Biochemist: Our target is a VOC family protein from Actinomycetes: MTVAPQQSGVLRGIAVAVQDTAAAERLLGRVTDLPVTVRDGDRWTALEAGGLTVALTVTEELPGGAAVSLNVKVADVAAAHEELIAAGALSVMAPALTAHEERAAVRLGDSVVLSVYRSLPRQA

The starting binder is a nanobody: QLQLVESGGGLVQAGGSMRLSCAASRNFSSFTVGWHRQAPGKQRELVAKIYGGDPDYADSVKGRFTISRDNTKNTVYLQMNSLKVEDTAVYYCAAHIRFRANDYWGQGTQVTVSS

Here is the predicted structure of the unmutated complex.
Amino acid sequence: MTVAPQQSGVLRGIAVAVQDTAAAERLLGRVTDLPVTVRDGDRWTALEAGGLTVALTVTEELPGGAAVSLNVKVADVAAAHEELIAAGALSVMAPALTAHEERAAVRLGDSVVLSVYRSLPRQA
Amino acid sequence: QLQLVESGGGLVQAGGSMRLSCAASRNFSSFTVGWHRQAPGKQRELVAKIYGGDPDYADSVKGRFTISRDNTKNTVYLQMNSLKVEDTAVYYCAAHIRFRANDYWGQGTQVTVSS
């Protein structure tokens, strides 16, 4: 049964685990010119891709050790997570507070997760 | 690895002021940096964060606390004014990159506000 979404989430980013973030950035740079917005050594490089953040990273930085995380900003993380589970998704990360976000994640495929999040501290 | 070291905590009278510092072991200007606090028996809560020059505050501290950043010193500050007893907590600095599962955390500094 298909249930209409209870909130309109916005896709904000895609994080991709690679073996070598610098090598991946260099290969990508041979076919496109994406501005770097964040670089944290060899663990995380964020690029601007037409209004979407693309992050090159390693599996230990993503929920469930995934290779790909789709990051959707939602107003209510717990409600979104519950709706995904009710629709048959396998939870990878129950709703939890991180330093500056509330996040949850479900499995979309063997190596792909859907992460839902909201920013802190704005509660209203 | 990014290491964060908090300093500036201590004992202060209610109504007083205190400034906390979070010094990073390397440049963290691209990170969102925030102050969190945990009072005894309570969950840790985000009090203030800053990304670039854009601060954001929890309602409980708006108008009393100011977060600021000095990228030349790899340091983020929390100026706390008009302190209340309920501000008593261990204050932690954290550094975050959006969409990243893991964060960097400091070890914390105690702030005690006496009546």

Where do they meet?

Structural biologist: Numbering each chain sequentially, the binder's CDR3 lies across target strands around Trp44 and reaches Asp40 and Glu61. CDR1 meets target Val38 and His100, while CDR2 and the framework cover target loops around Ala99 and Pro121. All structures and binding effects here are computed, not measured.

Biochemist: In CDR3, Ile97 rests against target Val38 and Trp44. Which binds more strongly, Ile97→Phe or the parent, meaning our best design so far?

Structural biologist: The parent, by prediction. Phenylalanine keeps both contacts, but binder Phe31 leaves target Asp40, so the larger ring may disturb its surroundings.

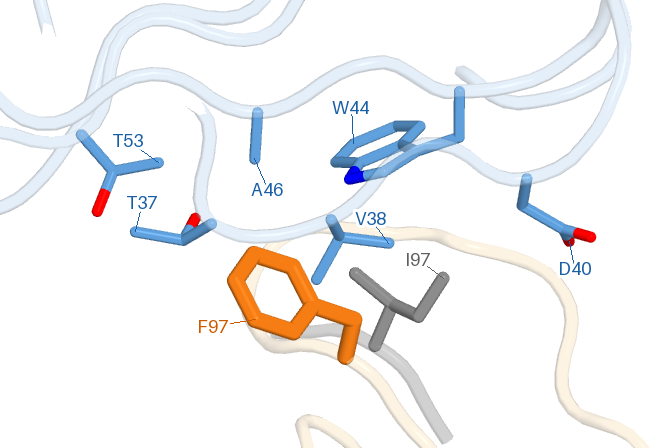
Ile97→Phe near target Val38 and Trp44, with the old side chain gray, the new one orange and target residues blue. These views use one predicted model apiece and draw its polar contacts as dashes; the text follows the consensus of the predictions, so the two can differ.

Biochemist: CDR3's Ala94 grazes target Ala99 and His100, while Arg100 lies against target Trp44 and forms salt bridges with Asp40 and Glu61. True or false: Ala94→Tyr + Arg100→Ile costs binding.

Structural biologist: True, the predicted loss is large, and no reliable binding arrangement emerges. Removing the salt bridges could explain it, though Tyr94 may contribute.

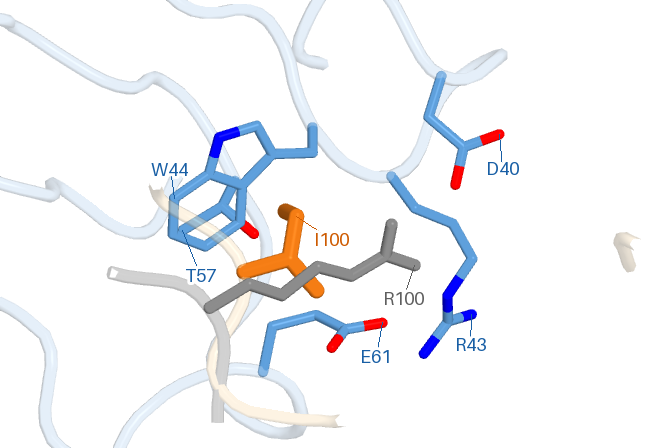
Arg100→Ile, overlaid on the parent's pose, near target Asp40, Trp44 and Glu61.

Biochemist: CDR1's Ser30 touches target Val38, and CDR2's Gly52 has no stable partner. Is Ser30→Asp + Gly52→Arg harmful or helpful?

Structural biologist: Helpful in the model, so this becomes the parent. Asp30 touches target Thr37 and Val38, and Arg52 hydrogen-bonds to Thr37's backbone. That grip may outweigh CDR3's lost hydrogen bonds to the target backbone at Glu60 and Glu61.

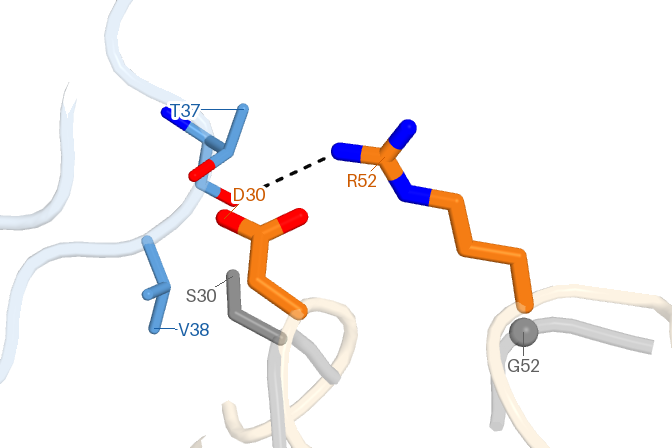
Ser30→Asp + Gly52→Arg beside target Thr37 and Val38.

Biochemist: CDR3's Phe99 nestles among target Arg12, Gly13, Trp44, Thr53, Asn71 and Tyr117, next to the salt-bridging Arg100. Would Phe99→His + Arg100→Tyr improve our hit?

Structural biologist: No, it is a large predicted setback, with no dependable pose. Tyrosine cannot replace arginine's charge, and histidine may pack less well.

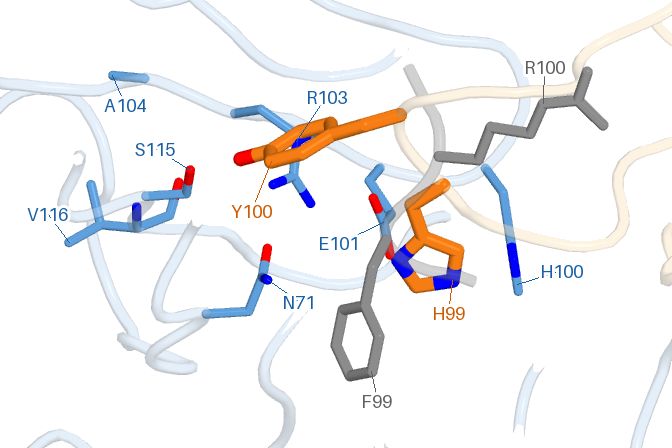
Phe99→His + Arg100→Tyr, overlaid on the parent's pose, near target Asn71, Glu101 and Arg103.

Biochemist: Take Arg100→Val alone, at the position bridging target Asp40 and Glu61. A stronger binder or a weaker one?

Structural biologist: Predicted to be far weaker, and again it cannot be placed confidently. This isolates position 100: a short, uncharged side chain presumably leaves both target acids without their partner.

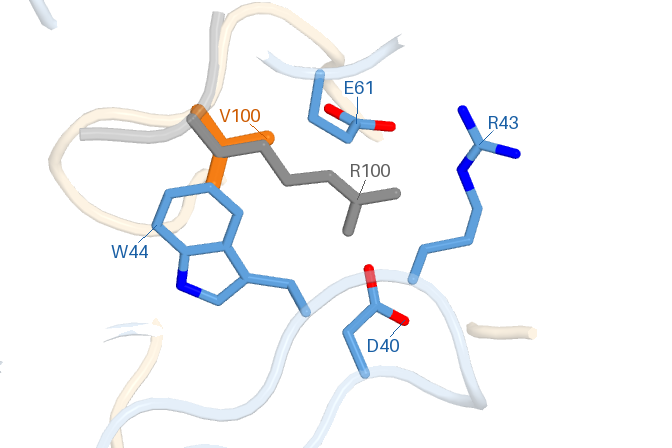
Arg100→Val among target Asp40, Arg43, Trp44 and Glu61.

Biochemist: Phe99→Ser + Arg100→Lys changes both that nestled ring and the bridging arginine. Enhancing, neutral or detrimental?

Structural biologist: Neutral for computed affinity, so the parent stays. Lys100 keeps both salt bridges, suggesting that a long, positive side chain is what matters. Ser99 touches target Trp44, and both new residues make backbone hydrogen bonds with target Arg103, perhaps offsetting the lost ring.

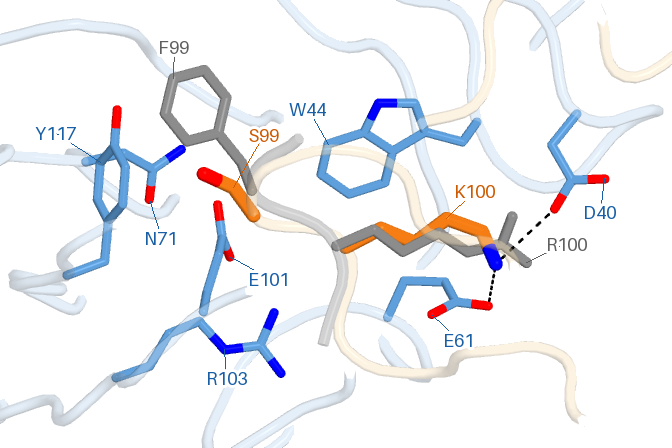
Phe99→Ser + Arg100→Lys with target Asp40, Trp44, Glu61 and Arg103.

Biochemist: CDR2's Asp56 brushes target Pro121, and CDR3's Asn102 hydrogen-bonds to target Glu61. How does Asp56→Ile + Asn102→His rank against the parent?

Structural biologist: They look equivalent in the model, and we keep the parent. Ile56 settles against Pro121 while His102 hardly reaches Glu61, possibly an even trade.

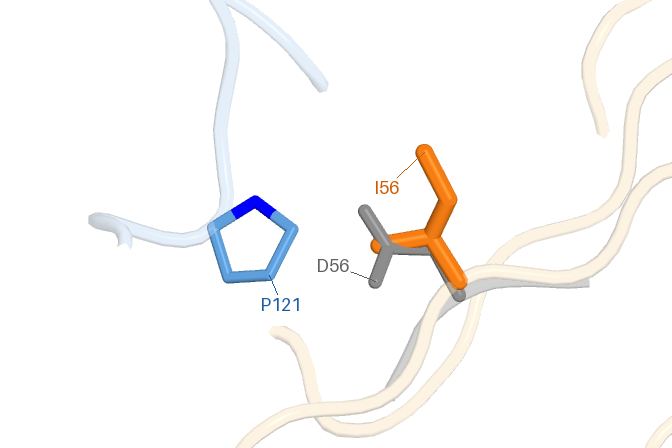
Asp56→Ile beside target Pro121.

Biochemist: CDR1's Thr32 leans on target His100. True or false: Thr32→Leu costs binding.

Structural biologist: False; predicted binding is retained, and the parent stands. Leucine also contacts His100, so extra hydrophobic bulk alone seems to add little.

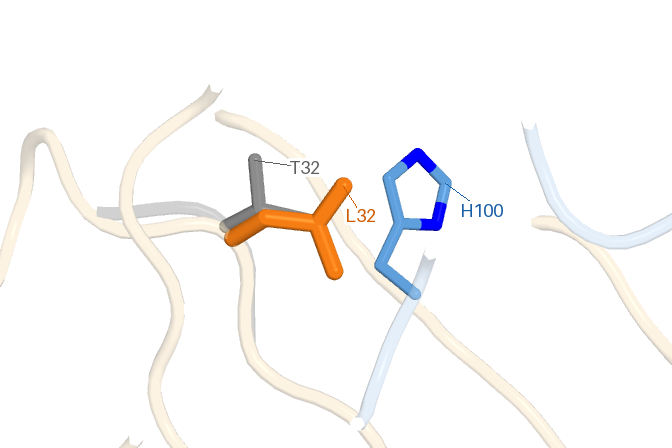
Thr32→Leu beside target His100.

Biochemist: Asp30 touches target Thr37 and Val38, and its neighbor Phe31 touches target Val38 and Asp40. Does Asp30→Ser + Phe31→Tyr help or harm?

Structural biologist: It harms predicted binding. Tyr31 hydrogen-bonds to Asp40 but leaves Val38, and binder positions 30 and 52 both release Thr37. That looser hold may be responsible, though neither substitution can be singled out.

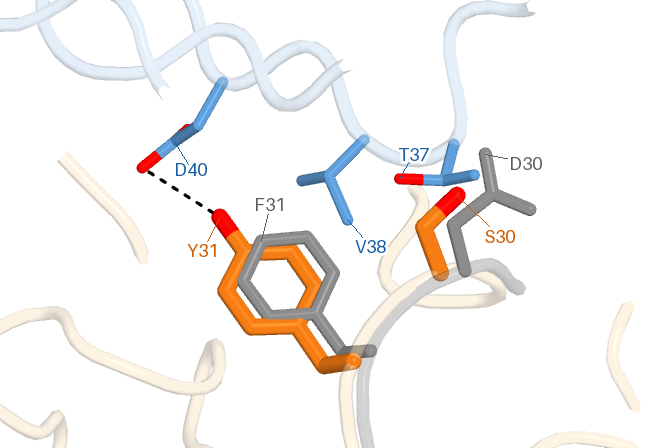
Asp30→Ser + Phe31→Tyr with target Thr37, Val38 and Asp40.

Biochemist: Back to Thr32, against target His100. Would swapping in Thr32→Ile improve our hit?

Structural biologist: Yes, a predicted improvement, and it becomes the parent. Ile32 keeps the packing, and both it and binder Gly34 gain backbone hydrogen bonds with His100. Unlike leucine, isoleucine branches next to the backbone, so it may preserve threonine's shape while adding nonpolar surface.

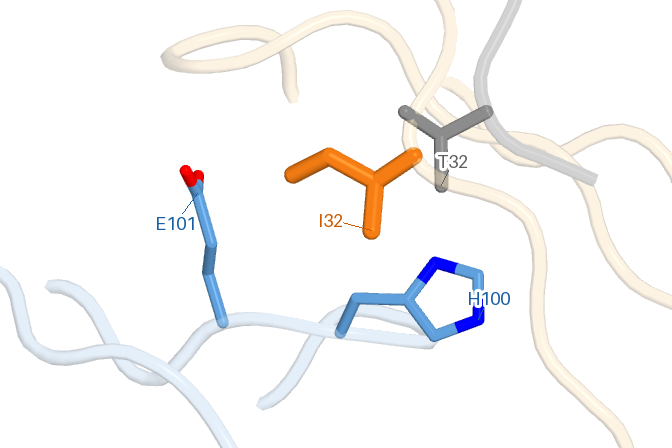
Thr32→Ile beside target His100 and Glu101.

Biochemist: In this parent, Arg52 forms a salt bridge with target Glu48. Is the Arg52→Gly variant stronger or weaker?

Structural biologist: Weaker, the model says. Glycine makes no lasting contact, and hydrogen bonds to target Thr37 and His100 disappear elsewhere. Arginine's reach and charge therefore seem useful in their own right.

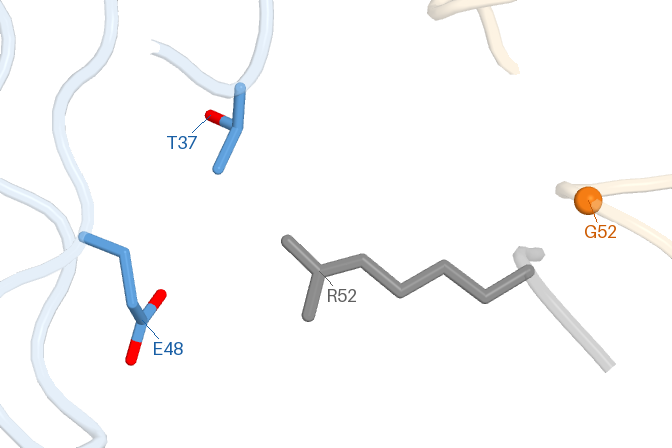
Arg52→Gly near target Thr37 and Glu48.

Biochemist: Asp30 now hydrogen-bonds to target Thr37. How would you classify Asp30→Glu?

Structural biologist: Detrimental to computed affinity. Glutamate touches target Thr37 and Val38 without that bond, and binder Arg52 loses its salt bridge. The charge is unchanged, so the extra length probably fits poorly.

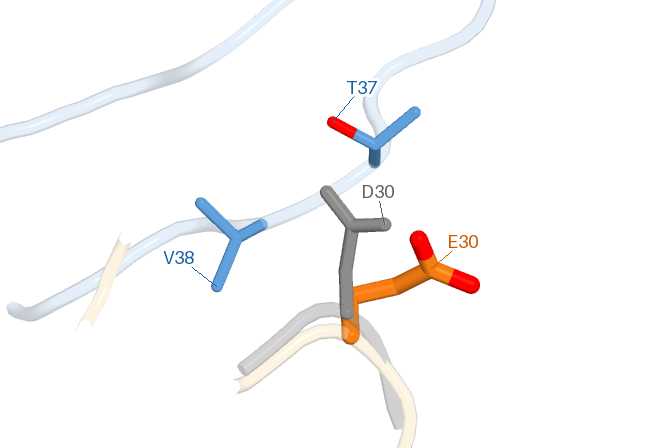
Asp30→Glu beside target Thr37 and Val38.

Biochemist: CDR3's His96 hydrogen-bonds to target Thr98 and presses against His100 and Glu101. Which binds more strongly, His96→Gly or the parent?

Structural biologist: The variant is predicted stronger and becomes the parent. Gly96 only skims His100, but binder Phe31, Arg52 and Asn102 regain contacts with target Asp40, Thr37 and Glu61, respectively. Other hydrogen bonds vanish, so contacts alone don't explain it; perhaps glycine lets the loop settle more comfortably.

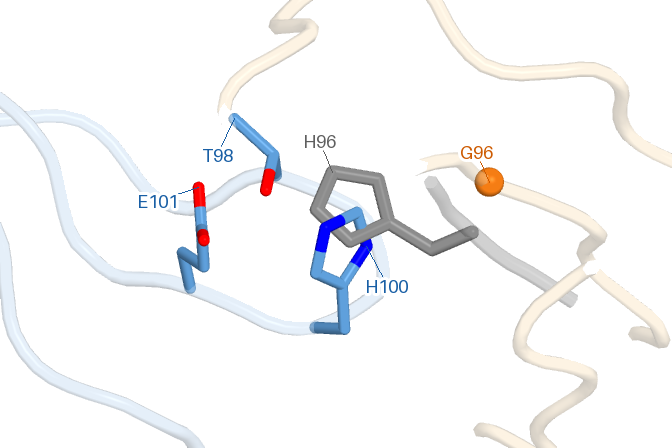
His96→Gly near target Thr98, His100 and Glu101.

Biochemist: Phe99 still sits by target Arg12 and Tyr117, while CDR3's Asp103 hydrogen-bonds to target Ala99's backbone. True or false: Phe99→Tyr + Asp103→Tyr sacrifices binding.

Structural biologist: True, modelled binding falls. Tyr99 keeps its packing and adds a hydrogen bond to Arg12's backbone, while Tyr103 spreads over target Thr98, Ala99 and His100 without aspartate's bond. Losing that bond may be the cost, but either substitution could be responsible.

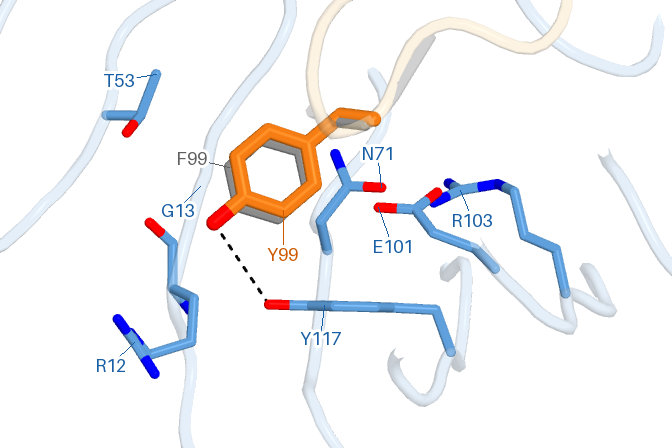
Phe99→Tyr among target Arg12, Thr53, Asn71 and Tyr117.

Biochemist: Ile32 rests on target His100. Is Ile32→Ser harmful or helpful?

Structural biologist: Very harmful, by prediction. Serine still touches His100, though framework Trp105 loses target Ala99. That modest change hardly explains so large a drop; isoleucine's branched, nonpolar bulk may support the fit against this target loop.

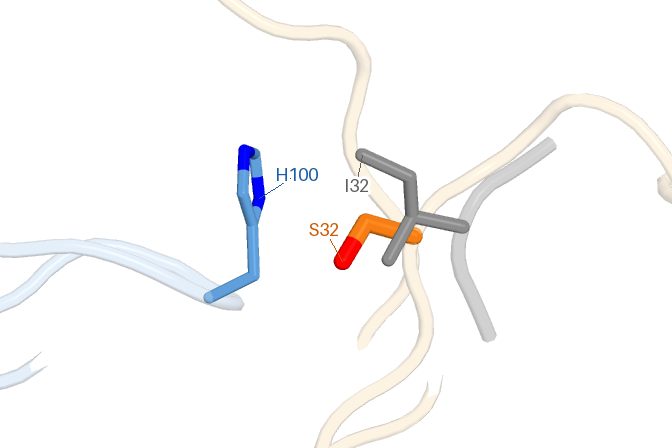
Ile32→Ser beside target His100.

Biochemist: CDR2's Lys49 lies along target Leu120 and Pro121, hydrogen-bonding to Leu120's backbone. Would Lys49→Leu be an upgrade?

Structural biologist: No, an expected setback. Leucine touches target His100 instead, probably because it lacks both the reach and the amino group to hold Leu120.

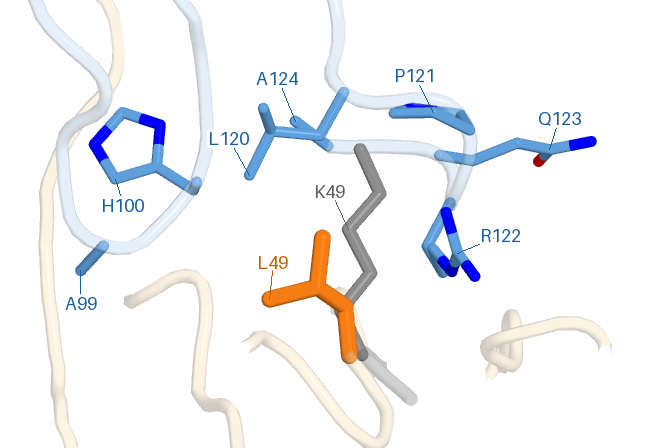
Lys49→Leu near target His100, Leu120 and Pro121.

Biochemist: Asp30 now touches target Val38, and CDR3's Arg98 sits near the like-charged target Arg12. Is Asp30→Ser + Arg98→Gly stronger or weaker?

Structural biologist: Weaker in the prediction. Ser30 keeps Val38, while Gly98 scarcely meets target His100, Glu101 and Arg103. Removing a repulsion ought to help, so the contacts leave this unexplained; a floppier loop or the loss of Asp30 could be responsible.

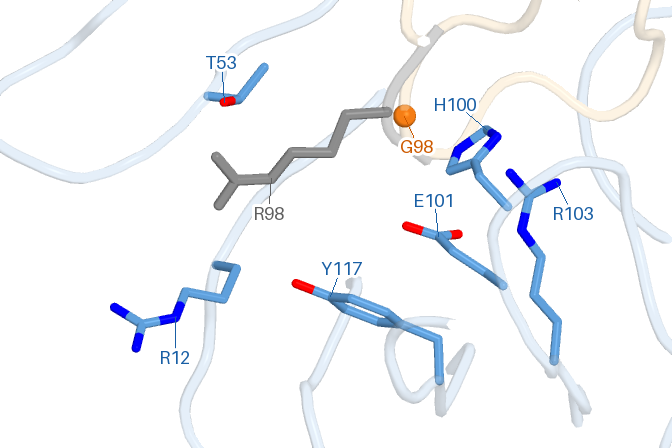
Arg98→Gly near target Arg12, His100, Glu101 and Arg103.

Biochemist: Which design is best overall?

Structural biologist: The one carrying Ser30→Asp + Thr32→Ile + Gly52→Arg + His96→Gly. Its interface is confidently modelled, and it is predicted to bind far better than the start: QLQLVESGGGLVQAGGSMRLSCAASRNFSDFIVGWHRQAPGKQRELVAKIYRGDPDYADSVKGRFTISRDNTKNTVYLQMNSLKVEDTAVYYCAAGIRFRANDYWGQGTQVTVSS

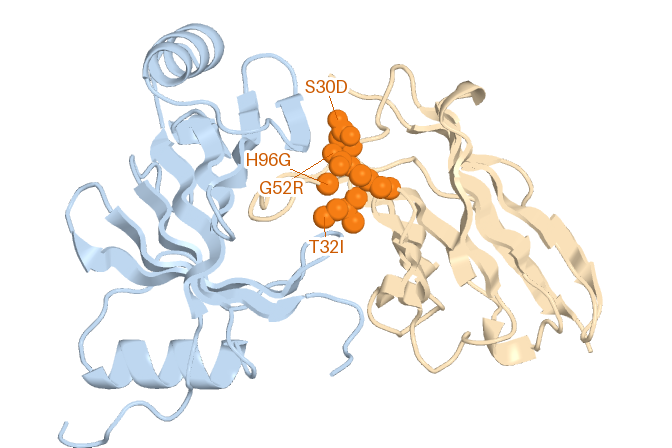
The final complex, with the target pale blue, the binder pale orange and side chains that differ from the start as orange spheres.

Biochemist: So what does this target want from a binder?

Structural biologist: The predictions favor a long, positive side chain at binder position 100, bridging target Asp40 and Glu61, and isoleucine at 32 against target His100. They also favor Lys49 for the target backbone at Leu120, Asp30 and Arg52 near target Thr37, Ile97 against target Val38 and Trp44, and glycine at 96. Binder Phe99 packs widely, although serine is tolerated there alongside Lys100.

Above all, they argue against an uncharged residue at 100 or serine at 32. They also disfavor phenylalanine at 97, glutamate at 30, leucine at 49 and glycine at 52.